User: The starting design is a nanobody against a Pseudomonas peptidase S9 prolyl oligopeptidase catalytic domain-containing protein. How does it sit?

Target: MPVIFFQGELDAVVVPQQTRDMVTALENNGIPVEAHYYPDERHGFRRAANQAHALEQEWKFYRRVMGLAD

Starting binder: QVQLQESGGGLVQAGGSLRLSCAASGSDFIVTIMGWYRQAPGKQRELVAAINLGGKTDYANSVKGRFTISRDNAANTVYLQMNSLKPEDTAVYYCNVLMRDPGGLAQLYWGQGTQVTVSS

Predicted structure:
């Protein structure tokens, strides 16, 4: 049951510390977790480069979790 | 409260066609990746096709040229158009989805499966 996070560092709705705490809790319970932090994003990503990076990392994560060859 | 509704399975003669659908529902989620997998009796579950929000696709070699994955983002629905069906395509077909919640957490969800039987 691996999980992945995408967190804007400027997010005032879901603040980055909430994500960091969840990551720590998941790691302490032996759950694989991957987190990506974006220093120039708020709640709801707006920058095209960050959106593209998140989609790319999400595709790689999905393929890895599902055991798919590249 | 994520729900996946699969449909379109059934019995078809070899050479025939079927179209599978899987609709994802739930509030405040973004469906980012949708996929189809299949499992025949005594075999491991295998990828059939997957598609992301940007339209990037992946297909198993055994279905390339015969099956097409597509999605309707307004309906949060993935389709699998299956043409030129063969008896070896007989399996339970599962959809899965990767959903991102408002907090940025993405998790994987599985459908219940739909039977596809291809008679010779």
């Amino acid at each position: 049951m691996p999980v992945i996070f995408f967190q804007g560092e400027l997010d005032a709705v879901v603040v980055p510390q909430q994500t960091r705490d969840m990551v720590t809790a998941l790691e302490n319970n032996g759950i694989p977790v991957e987190a990506h932090y974006y220093p120039d994003e708020r709640h709801g990503f707006r920058r095209a480069a960050n959106q593209a990076h998140a989609l790319e990392q999400e595709w790689k994560f999905y393929r890895r979790v599902m055991g798919l060859a590249d | 409260q994520v729900q996946l509704q699969e449909s379109g399975g059934g019995l078809v003669q070899a050479g025939g066609s079927l179209r599978l659908s899987c609709a994802a529902s739930g509030s405040d989620f973004i469906v980012t990746i949708m996929g189809w997998y299949r499992q025949a009796p005594g075999k491991q579950r295998e990828l059939v096709a997957a598609i992301n929000l940007g339209g990037k696709t992946d297909y198993a070699n055994s279905v390339k040229g015969r099956f097409t994955i597509s999605r309707d983002n307004a309906a949060n629905t993935v389709y699998l158009q299956m043409n030129s069906l063969k008896p070896e395509d007989t399996a339970v077909y599962y959809c899965n989805v990767l959903m991102r919640d408002p907090g940025g957490l993405a998790q994987l969800y599985w459908g219940q499966g739909t039977q596809v039987t291809v008679s010779s």

Expert: Its CDR loops and framework cover a target helix bearing E58, W59 and Y62, while CDR3 pairs backbone to backbone with target strand residues I4 and F6. Numbering is sequential along each chain, not by antibody convention. All structures and binding effects are predictions, and experiments might disagree.

User: One mutant has I to V at position 33 and L to I at position 105. Binder I33 touches target E58, W59 and Y62; binder L105 touches target V3 and F5. Do these swaps impair binding?

Expert: No, predicted binding improves, and this becomes the running best. The new residues keep target W59, Y62 and F5, and binder T32, L98 and Q107 gain contacts, so the loops may settle better.

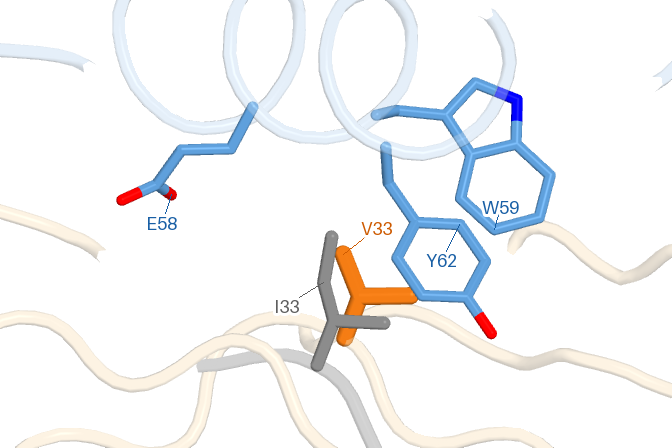
I to V at position 33 near target W59 and Y62, with the old side chain gray, the new orange and the target blue. In every panel, a dashed line is a polar contact in that particular model; a bond that most other predictions lack is treated as absent in the text.

User: In CDR3, R100 forms a salt bridge with target E58, and G103 grazes target F6 and H43. Say what R to H at position 100 and G to I at position 103 do to the interaction.

Expert: They greatly loosen it in the model. Histidine hydrogen-bonds to target E58 and isoleucine reaches target M22, but the salt bridge and both strand hydrogen bonds vanish, probably outweighing those gains.

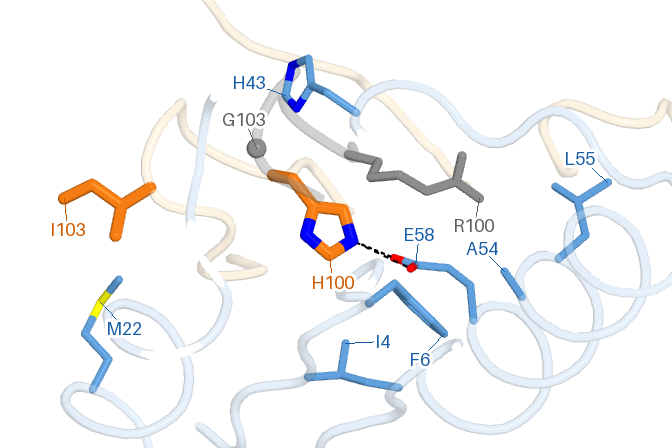
R to H at position 100 and G to I at position 103, with target M22 and E58.

User: Take T to P at position 57, L to I at position 98, R to K at position 100 and P to F at position 102. The leucine touches target E58, F61 and Y62, the arginine pairs with E58, and the threonine and proline skim target W59 and H43 respectively. True or false: this costs binding.

Expert: True, much predicted binding is lost. No reliable pose emerges, so contacts cannot explain why.

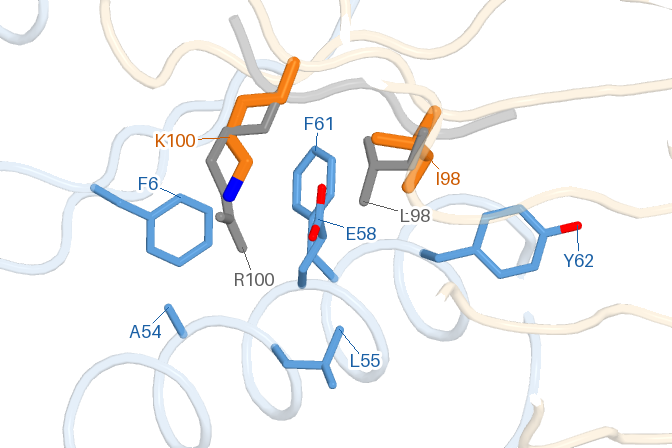
L to I at position 98 and R to K at position 100, near target E58 and F61.

User: Binder G104 bonds to target F6's backbone, and binder I105 rests on target F5. Do G to P at position 104 and I to L at position 105 impair binding?

Expert: Yes, modelled binding suffers badly. Proline keeps the bond and touches target F5, Q7 and V14, but two helix contacts disappear. Its rigid ring may shift CDR3.

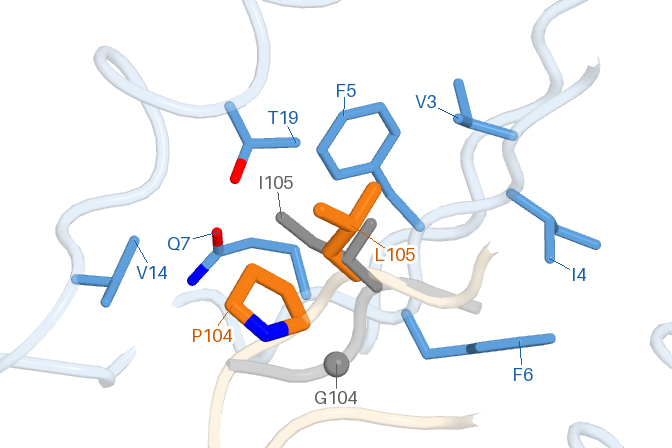
G to P at position 104 and I to L at position 105, near target F5 and F6.

User: Binder N52 touches target W59, and binder N96 hydrogen-bonds to target Y62. Say what N to F at position 52 and N to D at position 96 do.

Expert: They sharply loosen the predicted interaction. Both contacts persist, but binder Y37 loses target Y62. Burying a charge beside that ring may be costly.

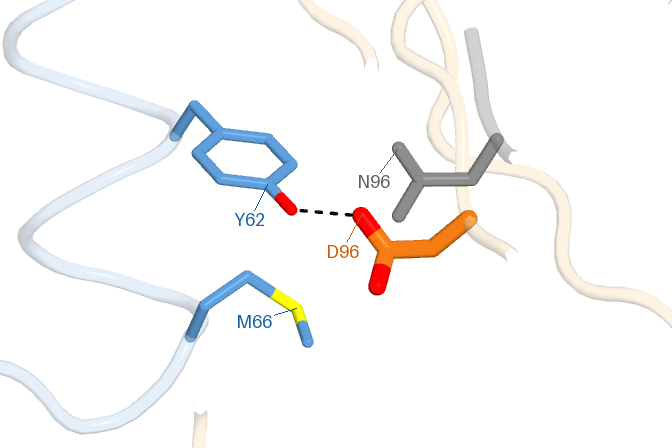
N to D at position 96, near target Y62 and M66.

User: Consider G to S at position 35, L to V at position 98, G to A at position 104 and Q to D at position 107. In order, the originals graze target Y62, lie against the helix, bond to target F6 and touch target V3. True or false: binding drops.

Expert: True, computed binding falls steeply. With no dependable pose, no single swap can be blamed.

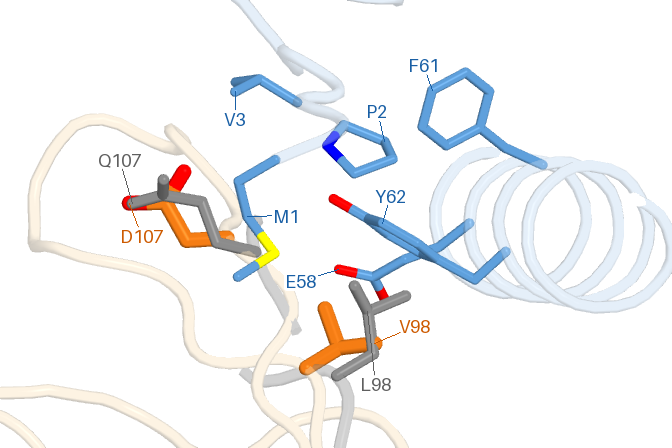
L to V at position 98 and Q to D at position 107, near target V3 and F61.

User: Binder G54 has no steady contact, while D58, N96 and G104 bond to target R63, Y62 and F6 respectively. Do G to D at position 54, D to T at position 58, N to K at position 96 and G to P at position 104 impair binding?

Expert: Yes, predicted binding is impaired. Lysine bonds to the backbone of target Y62 and V65, perhaps too little to offset the lost R63 salt bridge.

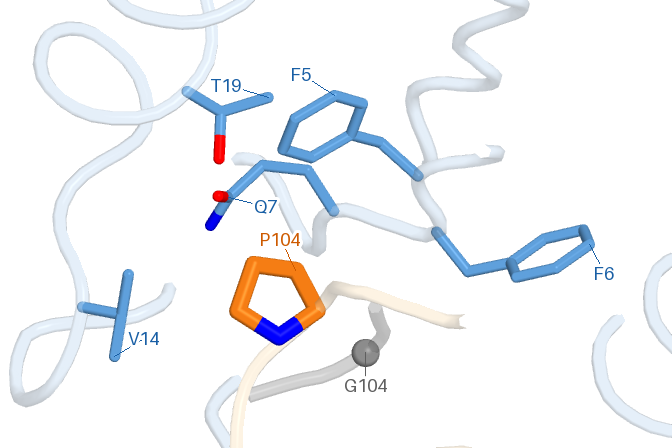
G to P at position 104, near target F6, Q7 and V14.

User: Binder V33 sits against target W59 and Y62, and binder G104 pairs with target F6. Say what V to Y at position 33 and G to Y at position 104 do.

Expert: They severely loosen the modelled interaction, leaving no trustworthy pose. Tyrosine might crowd the helix at position 33, though neither swap is isolated.

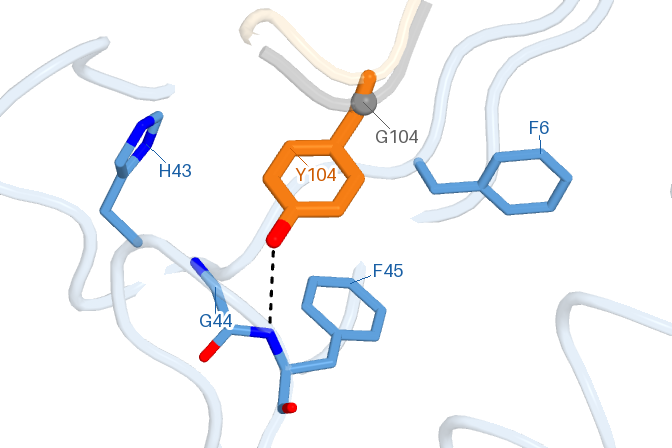
G to Y at position 104, near target F6 and F45.

User: True or false: R to D at position 100 and G to V at position 104, replacing the partners of target E58 and F6, cost binding.

Expert: True, the predicted loss is large. Valine keeps the backbone bond, but aspartate puts a negative charge beside target E58, probably repelling it.

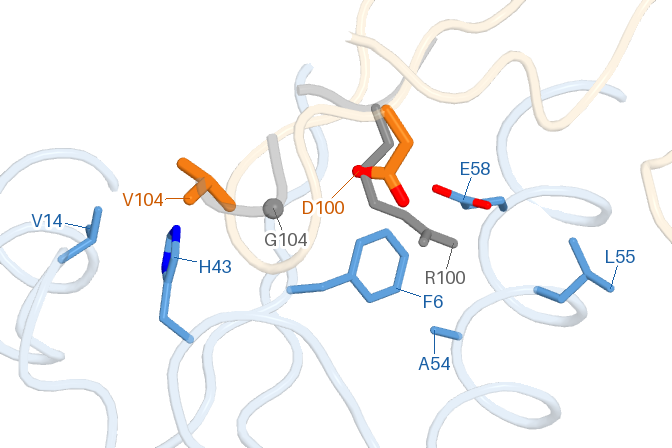
R to D at position 100 and G to V at position 104, near target E58 and F6.

User: Binder G35 skims target Y62, binder D58 meets target W59 and R63, and binder R100 and G104 hold target E58 and F6. Do G to A at position 35, D to N at position 58, R to L at position 100 and G to E at position 104 impair binding?

Expert: Yes, expected binding is much weaker. The pose is uncertain, though removing two salt-bridging charges plausibly contributes.

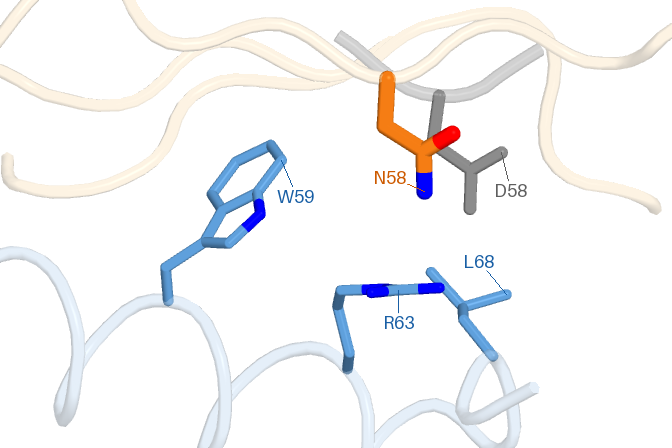
D to N at position 58, near target W59 and R63.

User: Binder A50 touches target W59 and Y62, binder N52 touches W59, and binder G104 and A106 pair with the target strand. Say what A to Y at position 50, N to S at position 52, G to Y at position 104 and A to S at position 106 do.

Expert: They tighten the predicted interaction, and all four join the running best. Binder Y50 adds target L68 and a hydrogen bond to target R63. Binder Y104 lies against target F6, F45 and A54, and binder S106 hydrogen-bonds to target E58. The rings probably cover more hydrophobic surface while the strand stays paired.

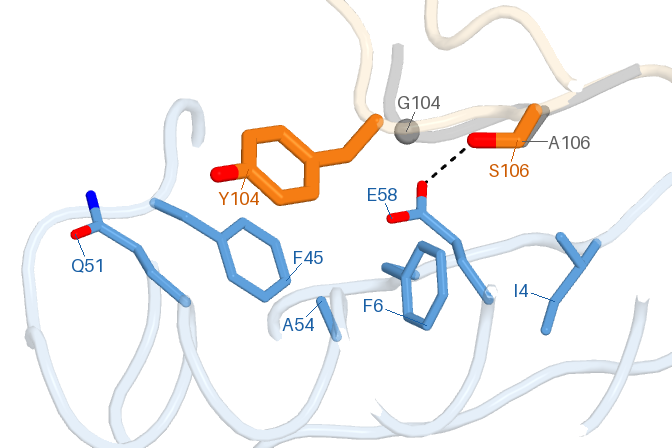
G to Y at position 104 and A to S at position 106, near target F45 and E58.

User: True or false: Y to A at position 50 and Y to G at position 104, removing those rings from target R63 and F45, cost binding.

Expert: True, modelled binding is lost. Alanine keeps only target W59 and Y62, and glycine only its backbone bond. Both serines remain, so at least one tyrosine appears to matter.

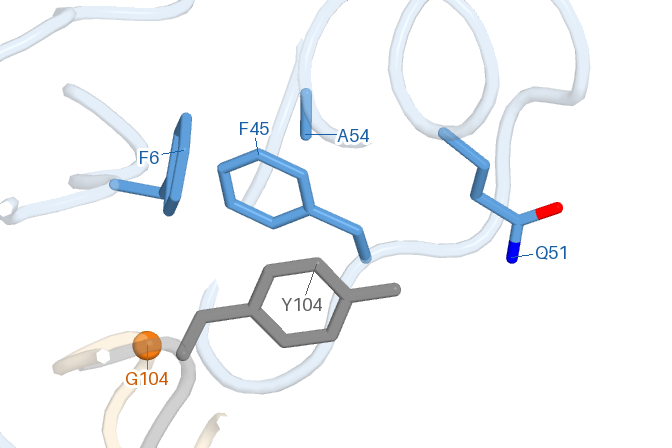
Y to G at position 104, near target F6, F45 and A54.

User: Do Y to S at position 50 and Y to N at position 104, replacing the same rings, impair binding?

Expert: Yes, predicted binding weakens. Serine misses target R63 and L68, and asparagine misses target F45 and A54. Small polar groups seem to lack the reach.

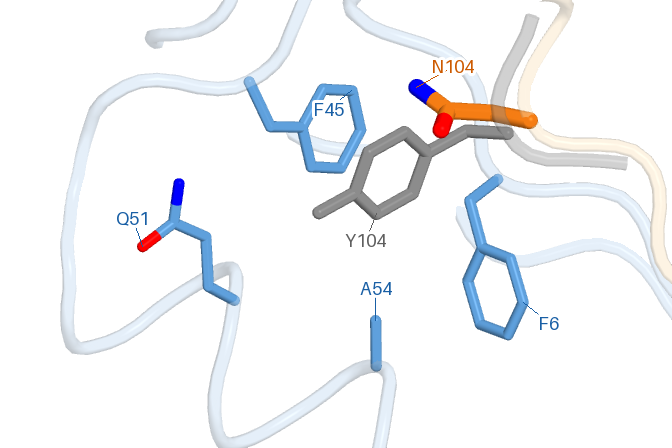
Y to N at position 104, near target F6 and F45.

User: Binder L98 contacts target E58, F61 and Y62, and binder S106 bonds to target I4 and E58. Say what L to K at position 98 and S to A at position 106 do.

Expert: They loosen the computed interaction drastically, with no credible pose. Earlier designs tolerate alanine there, so lysine's charge against the aromatic rings is the likelier cause.

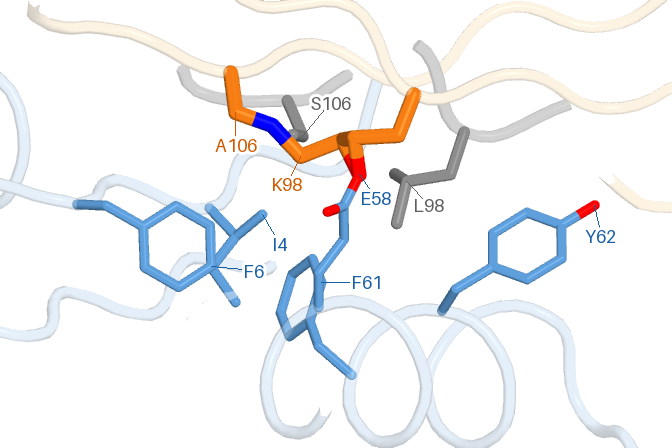
L to K at position 98 and S to A at position 106, near target E58 and F61.

User: Binder K56 forms a salt bridge with target E56 and touches target W59; binder Y104 covers target F6, F45 and A54. True or false: K to D at position 56 and Y to G at position 104 cost binding.

Expert: True, predicted binding declines. The salt bridge and ring contacts both go, and either loss could matter.

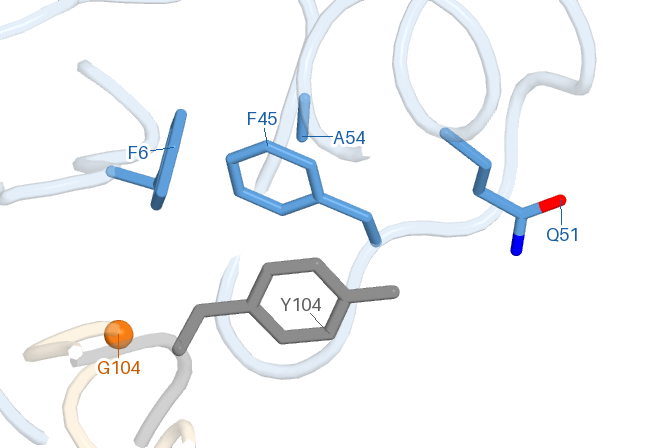
Y to G at position 104, with target F45 and A54.

User: Binder R100 pairs with target E58, and binder L108 touches target P2 and Y62, bonding to P2's backbone. Do R to Y at position 100 and L to V at position 108 impair binding?

Expert: Yes, heavily in the model. Tyrosine touches target F6 and E58 but offers no charge, and valine seems too short to pack firmly.

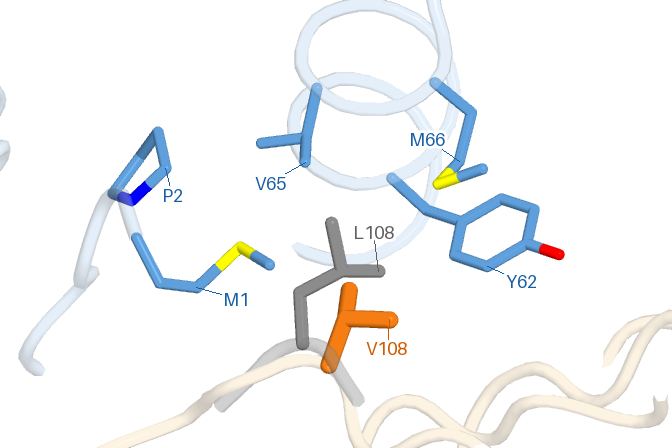
L to V at position 108, near target P2 and Y62.

User: Binder I51 only brushes target W59, and binder M99 has no steady contact. Say what I to T at position 51 and M to A at position 99 do.

Expert: They tighten the predicted interaction and enter the running best. Their contacts are unchanged and do not explain the gain.

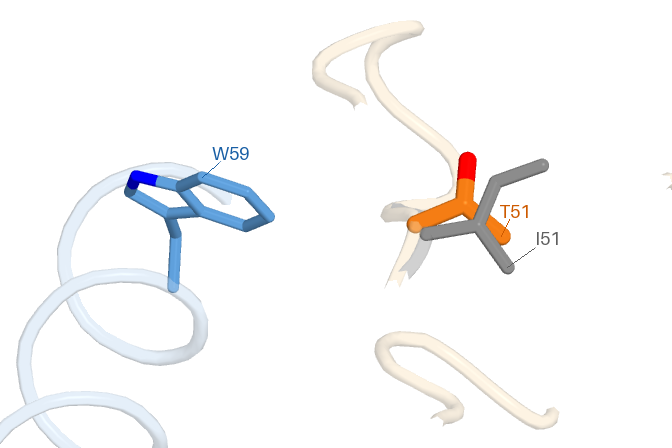
I to T at position 51, near target W59.

User: Which design is best overall?

Expert: That last mutant, predicted to bind far better than the start. It carries V33, Y50, T51, S52, A99, Y104, I105 and S106.

Final binder: QVQLQESGGGLVQAGGSLRLSCAASGSDFIVTVMGWYRQAPGKQRELVAYTSLGGKTDYANSVKGRFTISRDNAANTVYLQMNSLKPEDTAVYYCNVLARDPGYISQLYWGQGTQVTVSS

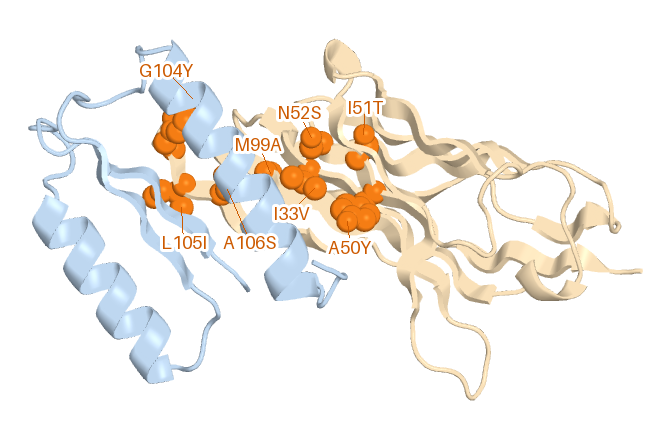
The final complex, with the target pale blue, the binder pale orange and changed side chains as orange spheres.

User: What does this target want from a binder?

Expert: The predictions favor a CDR3 whose backbone at 104, 106 and 108 pairs with target F6, I4 and P2. They favor tyrosines at binder positions 50 and 104 for broad packing, a compact hydrophobic residue at 33, and leucines at 98 and 108. Binder R100 and K56 complement target E58 and E56, while neutral binder Y37 and N96 hydrogen-bond to target Y62.

They disfavor replacing binder R100, adding charge at 96 or 98, proline at 104, and shrinking the two tyrosines. Every mutant combines swaps, so these preferences for single positions remain inferences.